# Side-chain changes in a minibinder against a Streptomyces DUF6907 domain-containing protein

The target is a DUF6907 domain-containing protein from Streptomyces.

Target sequence: MSTDNTPKPVVLASATPGMHLSPVLISGVRAFVECPDWCEGHEGDSPAFLPDLSHYSQQVALRGPREGAEWLLLADLRADAFGPDTAPRVVVDAGDDIVEMHPAQALKWADQVTAFADRIRSIARTATEGQA

Starting binder sequence: SYELILREDVSIFGEAYGVSFDELYDATKNDPRFKELMAIAKEISEEAFIKKLSRTLTLVSREILARRAQ

In silico complex, binder last:
């Protein structure tokens, strides 16, 4: 006698721990794919072909100093959703050049960016040295 | 219908994981998680059905690939 009306999960979590399910629409067919928590989802830009799906984080931008300036650098986290290598990578877009880095490589490169910013500060301080 | 949804989604996930339609379809039809899903299908929304089916297809596809790697 089955008196329990509840759909007890057969260890069917809604997603793998640390993931969430996001809707996709592939040539008119609705489905859900597993996304890491940093993925912004795929509702508005699903590919026509599911194997081509990539996960994208929210993008960060360094913009030029002028009013209304376009970005000089964009960075995000990307991973192929399917295929043999789904490991995330850091992608930096400088316009004509796009650089993909493993996370450890990106951390080392970020140290160089910090050093560059410090050198800009030093240049600016040089311009103010003559005021005493 | 549920059968149309199943066949469409099997086609999509089979392409994504490189598993033939027939292998994924047959494996899914015989999977206890799919059978449990069908037992509740009339009690849930179509969106919830598709979501649970997608999870089932993901798990079945990964299990097929894991067996091939042995």
């Amino acid at each position: 006698m089955s008196t329990d009306n509840t759909p007890k999960p057969v260890v069917l979590a809604s997603a793998t721990p640390g993931m969430h399910l996001s809707p996709v629409l592939i040539s008119g067919v609705r489905a859900f794919v597993e996304c890491p928590d940093w993925c912004e989802g795929h509702e508005g830009d699903s590919p026509a072909f599911l194997p081509d799906l990539s996960h994208y984080s929210q993008q960060v931008a360094l913009r030029g100093p002028r009013e209304g300036a376009e970005w000089l650098l964009l960075a995000d986290l990307r991973a192929d959703a399917f295929g043999p290598d789904t490991a995330p990578r850091v992608v930096v877009d400088a316009g004509d050049d796009i650089v993909e880095m493993h996370p450890a490589q990106a951390l080392k490169w970020a140290d160089q960016v910090t050093a560059f910013a410090d050198r800009i500060r030093s240049i600016a301080r040089t311009a103010t040295e003559g005021q005493a | 219908s549920y059968e149309l949804i199943l066949r469409e989604d099997v086609s999509i996930f089979g392409e994504a994981y490189g598993v033939s339609f027939d292998e994924l379809y047959d494996a899914t039809k015989n999977d206890p998680r799919f059978k449990e899903l069908m037992a509740i299908a009339k009690e849930i929304s179509e969106e919830a059905f598709i979501k649970k089916l997608s999870r089932t297809l993901t798990l079945v596809s990964r299990e097929i690939l894991a067996r091939r790697a042995q």

All structures and effects on binding described here are computed, not measured.

Trial 1. Glutamate in place of Ile50 and tyrosine in place of Arg62, both in binder helix 4, are predicted to weaken binding greatly. Ile50 lies against target Arg30, Ala31 and Phe32, while Arg62 forms a salt bridge with target Glu34. The variant cannot be placed reliably, perhaps from burying a charge or losing that bridge. The starting design remains the template, the best design so far.

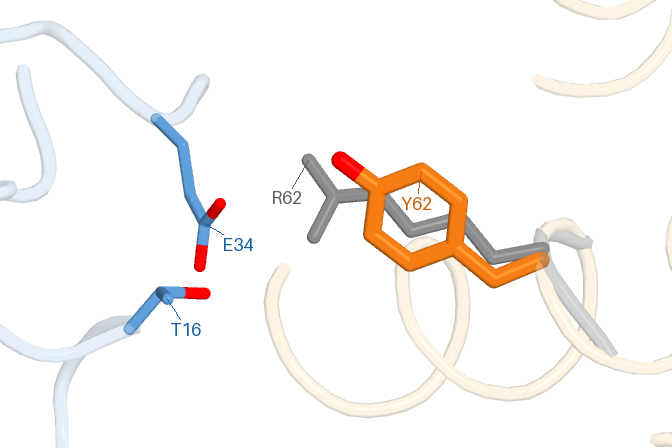
Tyrosine replacing Arg62 near target Thr16 and Glu34, overlaid on the template's pose, with old side chains gray, new ones orange and target residues blue. Only one of the repeated predictions is pictured each time, with dashes for its possible hydrogen bonds; the text follows the consensus of the predictions, so the two can differ.

Trial 2. Valine in place of Ile12 and isoleucine in place of Ala16, in helix 1, are computed to be strongly unfavorable. Val12 keeps target Ile26 and Val29 but no longer reaches Leu50. Ile16 still meets target Leu50 and Phe82, while binder Glu15 loses target Pro51, so the added bulk may displace the helix.

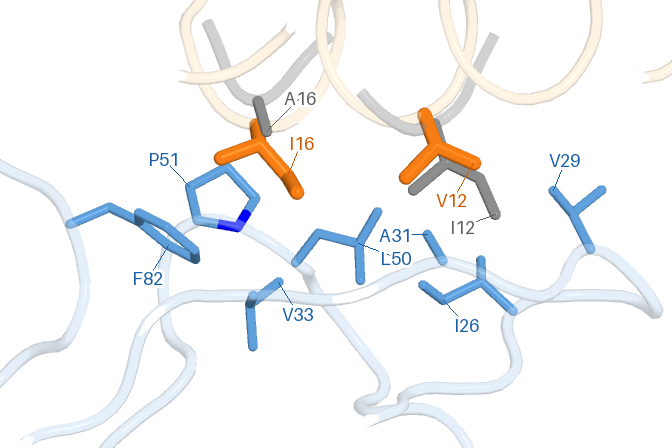
Valine replacing Ile12 and isoleucine replacing Ala16, near target Ile26, Val29, Leu50 and Phe82.

Trial 3. Tyrosine in place of Ala16, with isoleucine in place of Lys51 in helix 4, is predicted to weaken binding. The binder docks differently. Position 16 leaves target Leu50 and Phe82 for Ser14, Ala15, Leu21 and Glu34, and position 51 leaves target Leu21 and Phe32 for Glu43. The ring may not fit the original site.

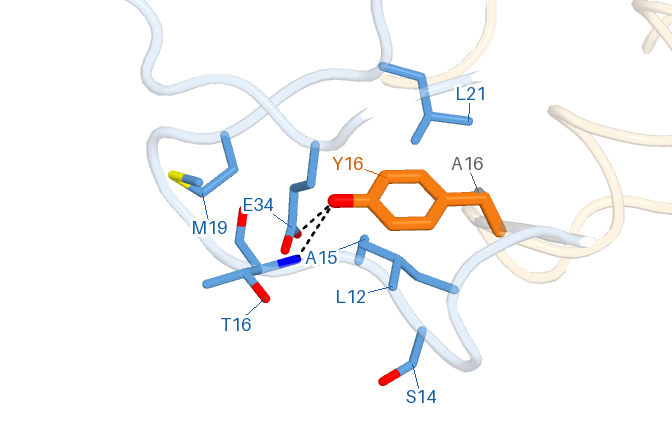
Tyrosine replacing Ala16 near target Ser14, Ala15, Leu21 and Glu34, with the old binder overlaid on the new pose.

Trial 4. Leucine in place of Ile12 and methionine in place of Lys51 are predicted to strengthen binding. The partners stay the same: target Ile26, Val29 and Leu50 for position 12, and target Leu21 and Phe32 for position 51. Methionine offers lysine's reach without its charge, which plausibly suits these nonpolar residues. This variant becomes the template.

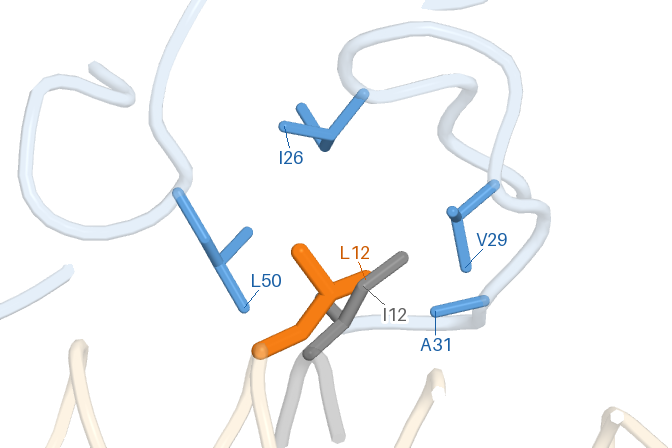
Leucine replacing Ile12 beside target Ile26, Val29, Ala31 and Leu50.

Trial 5. Isoleucine in place of Leu59, in helix 4, is computed to be about neutral. Neither side chain touches the target consistently, so the template keeps leucine.

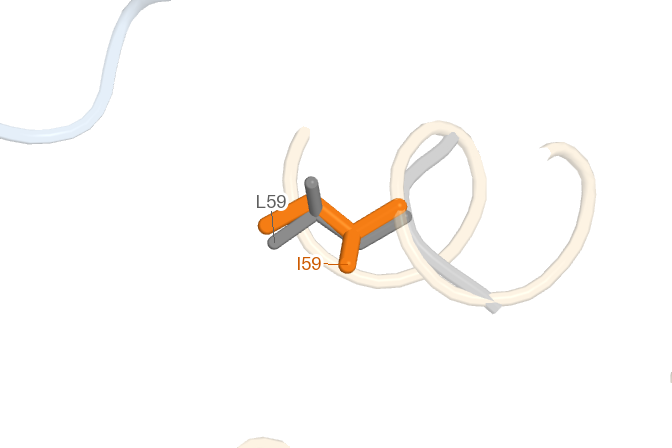
Isoleucine replacing Leu59, with no target residue close enough to draw.

Trial 6. Phenylalanine in place of Leu12, proline in place of Glu46 and asparagine in place of Arg62 are computed to be highly unfavorable. No dependable pose emerges. The ring may crowd target Ile26, Val29 and Leu50, proline may distort helix 4, and the salt bridges from Glu46 to target Arg30 and from Arg62 to target Glu34 are no longer possible. These effects cannot be separated.

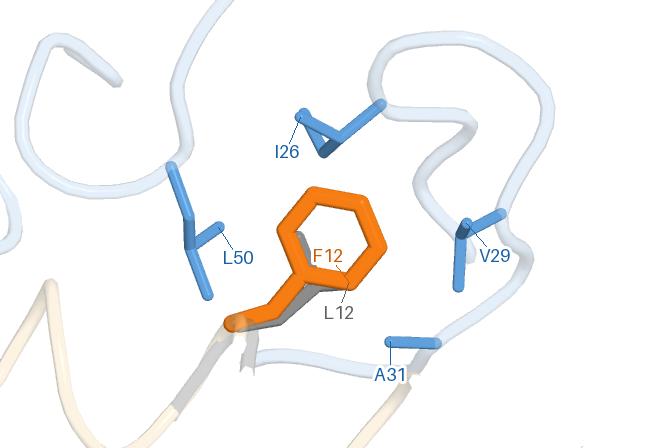
Phenylalanine replacing binder Leu12 near target Ile26, Val29 and Leu50, overlaid on the template's pose.

Trial 7. Valine in place of Ala16 is predicted to weaken binding sharply. Valine meets the same target Leu50 and Phe82, so the contacts alone do not explain the result. Along with trials 2 and 3, it suggests little room beyond a methyl group here; valine also favors helices less than alanine does.

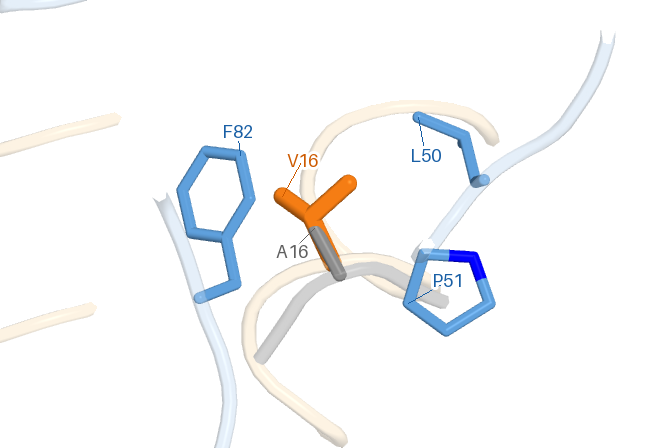
Valine replacing Ala16 beside target Leu50, Pro51 and Phe82.

Trial 8. Lysine in place of Met51 is computed to be very unfavorable. Restoring the charge beside target Leu21 and Phe32 leaves the docking uncertain. This reversal isolates methionine as important in the template, and gives no sign that binder Leu12 helps without it.

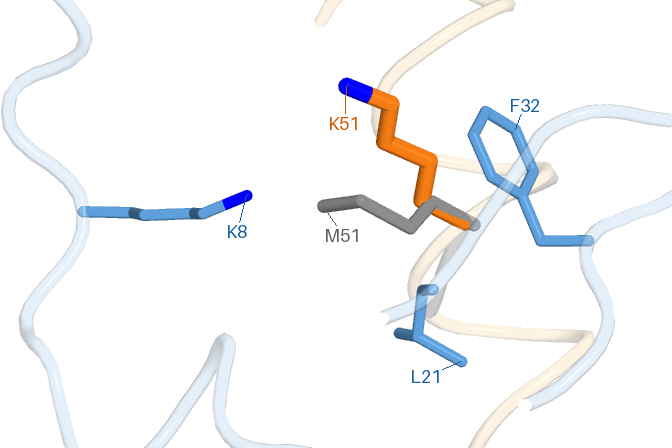
Lysine replacing Met51 near target Lys8, Leu21 and Phe32, overlaid on the template's pose.

Trial 9. With lysine in place of Glu46 and alanine in place of Ile50, binding is predicted to weaken greatly. The model finds no trustworthy placement. Lysine would face the like charge of target Arg30, and alanine would cover less of the strand from Arg30 to Phe32. Either could be responsible.

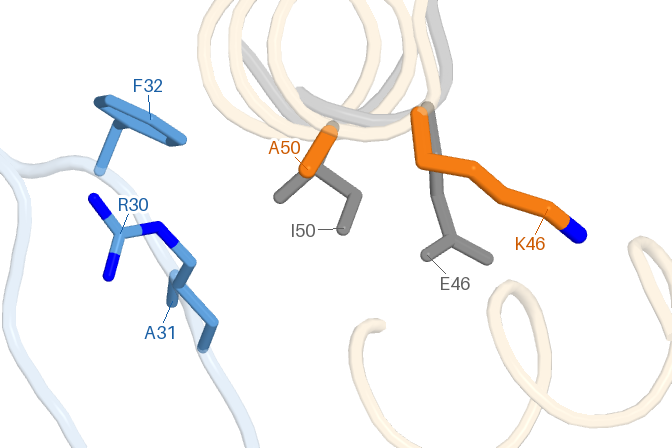
Alanine replacing Ile50 and lysine replacing Glu46, near target Arg30, Ala31 and Phe32.

Trial 10. Proline in place of Asp9, isoleucine in place of Phe13 and glutamine in place of Glu15, all in helix 1, are computed to be strongly unfavorable. In the template, Asp9 grazes target Val29, Arg30 and Ala31, Phe13 rests on target Ala31, and Glu15 on target Pro51. The variant has no reliable pose. A helix-breaking proline is a plausible cause, though it is not tested alone.

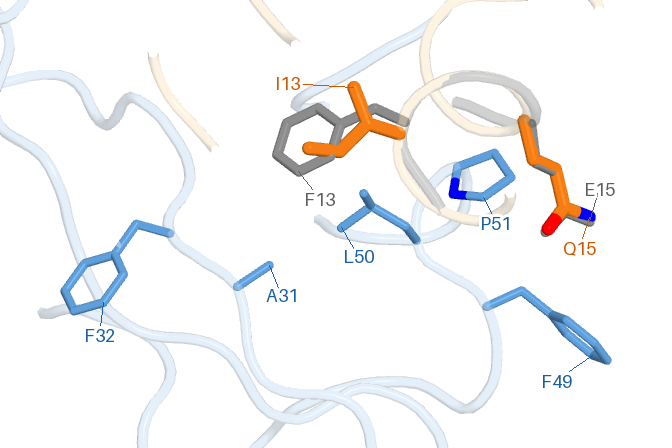
Isoleucine replacing Phe13 and glutamine replacing Glu15 near target Ala31, Leu50 and Pro51, overlaid on the template's pose.

Trial 11. Leucine in place of Asp9 is predicted to strengthen binding. Where aspartate only skims the target strand, leucine settles against Ala31, although binder Phe13 gives up its contact with that residue. A nonpolar side chain probably covers this spot at less cost than a carboxylate, which prefers water. The template now includes Leu9.

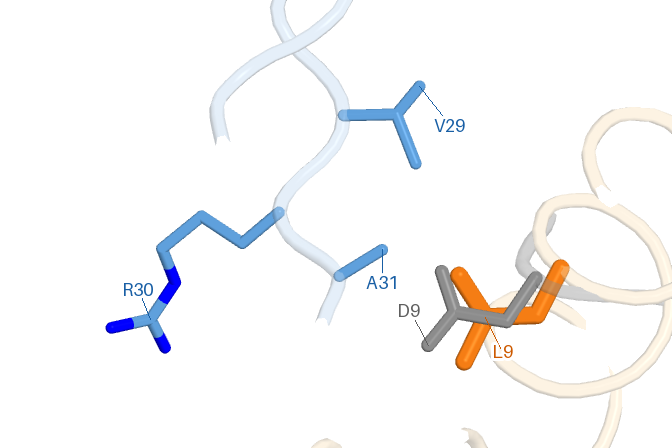
Leucine replacing Asp9 beside target Val29, Arg30 and Ala31.

Trial 12. Leucine in place of Lys52, glutamine in place of Arg55 and isoleucine in place of Leu59, all in helix 4, are computed to be favorable. In the template, Arg55 lies on target Ala15 and Leu21. Gln55 contacts target Ala13, Ser14, Leu21 and Glu34, hydrogen bonding to the Ser14 backbone and to Glu34. Positions 52 and 59, previously free of steady contacts, now meet target Ala13, Leu52 only lightly. Binder Phe13 gains target Leu50, and in helix 3 Arg33 gains target Ala13 and Ile40 gains target Leu12. The target loop seems better enclosed, but no change can be credited alone. All are carried into the template.

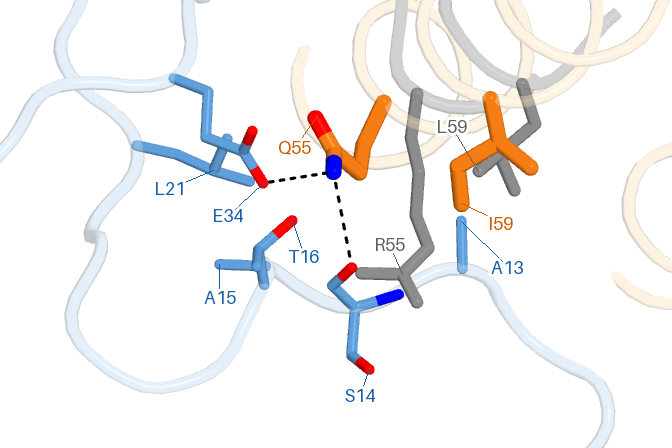
Glutamine replacing Arg55 and isoleucine replacing Leu59, near target Ala13, Ser14, Leu21 and Glu34.

Trial 13. Lysine in place of Glu36, phenylalanine in place of Thr56 and methionine in place of Ile59 are predicted to weaken binding. Position 36, in helix 3, loses target Val11 and Leu12. In helix 4, position 56 loses its light touch on target Ala13, which Met59 still meets. Binder Arg33 and Ile40 also lose their contacts with target Ala13 and Leu12, suggesting a looser hold on the loop.

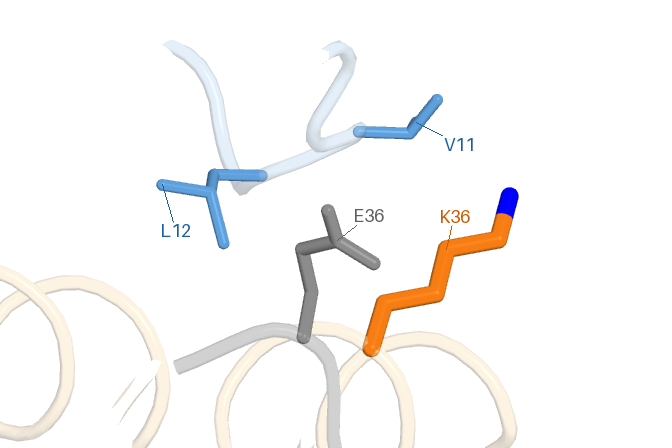
Lysine replacing Glu36 near target Val11 and Leu12.

Trial 14. Valine in place of Tyr2, alanine in place of Met51 and isoleucine in place of Thr56 are computed to be unfavorable. Position 2, in helix 1, has no steady contact either way. Ala51 keeps target Phe32 but falls short of Leu21, Ile56 loses target Ala13, and binder Arg33 and Ile40 again lose loop contacts. Shortening position 51 probably contributes.

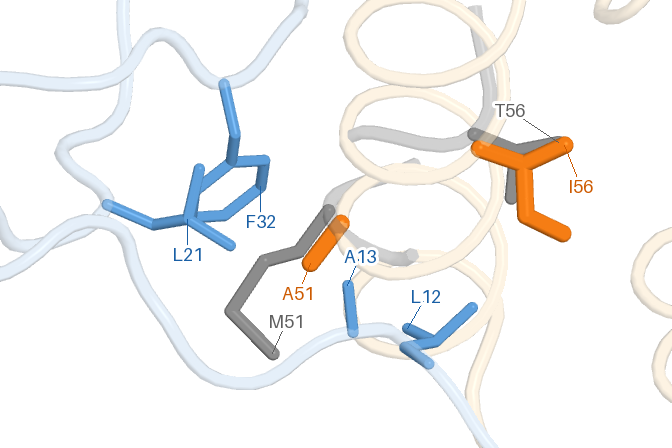
Alanine replacing Met51 and isoleucine replacing Thr56, near target Leu12, Ala13, Leu21 and Phe32.

Trial 15. Isoleucine in place of Glu15 and alanine in place of Tyr17, in helix 1, are predicted to weaken binding greatly. Ile15 preserves the contact with target Pro51, whereas Ala17 cannot reach target Phe82. The lost packing between aromatic rings is the likelier explanation, though it is not isolated.

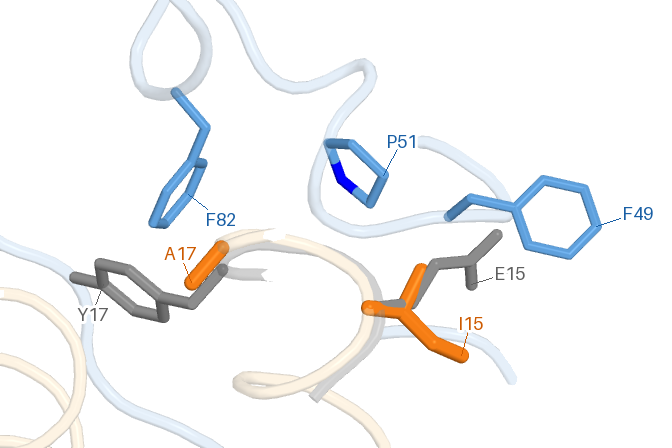
Isoleucine replacing Glu15 and alanine replacing Tyr17, near target Phe49, Pro51 and Phe82.

Trial 16. Glycine in place of Ala16 is computed to be unfavorable. Alanine nestles against target Leu50, Pro51 and Phe82, which glycine only brushes. Binder Glu8 and Leu12 lose target Val29, although the leucine gains target Leu50. The methyl group appears to fill a small hollow, and may also steady the helix.

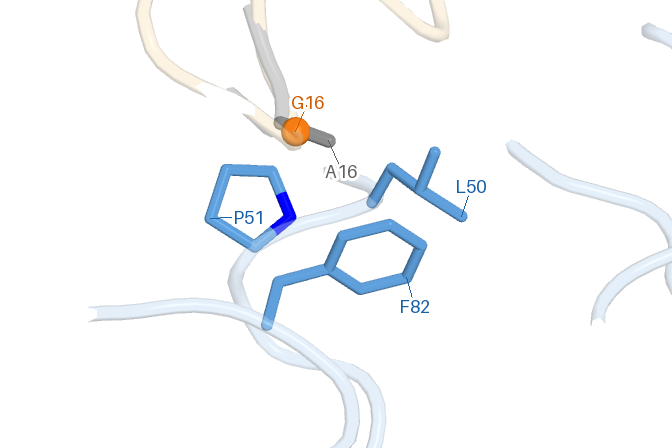
Glycine replacing Ala16 beside target Leu50, Pro51 and Phe82.

Trial 17. With alanine in place of Met51 and glutamine in place of Ser54, in helix 4, the predicted weakening of binding is large. Ser54 lies against target Phe32 and hydrogen bonds to its backbone. The variant cannot be docked with confidence, whereas Ala51 still allows a pose in trial 14, so glutamine may be too long for this close approach.

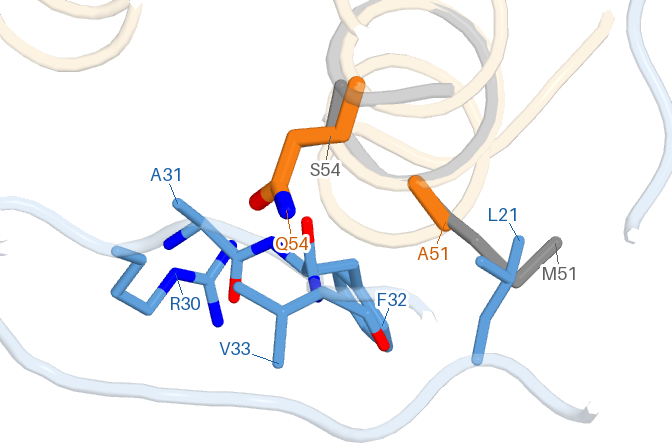
Glutamine replacing Ser54 and alanine replacing Met51 near target Leu21, Ala31 and Phe32, overlaid on the template's pose.

The best design is the template from trial 12, which carries Leu9, Leu12, Met51, Leu52, Gln55 and Ile59. It is predicted to bind far more strongly than the starting design, with a confidently modelled interface.

Final binder sequence: SYELILRELVSLFGEAYGVSFDELYDATKNDPRFKELMAIAKEISEEAFIMLLSQTLTIVSREILARRAQ

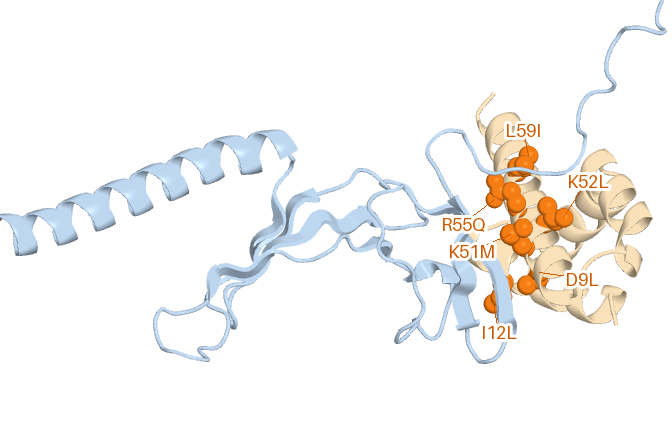
The final complex, with the target pale blue, the binder pale orange and side chains that differ from the start as orange spheres.

The predictions favor a largely nonpolar interface with well-placed polar contacts. In binder helix 1, they favor leucine at 9 against target Ala31, alanine at 16 against target Leu50, Pro51 and Phe82, and, less certainly, leucine at 12 against target Ile26 and Val29 and an aromatic ring at 17 against target Phe82. In helix 4, methionine at 51 suits target Leu21 and Phe32.

Evidence from combined changes supports keeping binder Ile50 and the small hydrogen-bonding Ser54 on the target strand around Phe32, with Glu46 and Arg62 opposite the charges of target Arg30 and Glu34. It also supports Gln55 for hydrogen bonds to target Ser14 and Glu34, and Arg33, Glu36, Ile40 and Ile59 along the target loop from Val11 to Ala13.

The clearest things to avoid are anything larger or smaller than alanine at 16, lysine at 51 and aspartate at 9. Prolines in the contacting helices and loss of the salt bridges also look risky.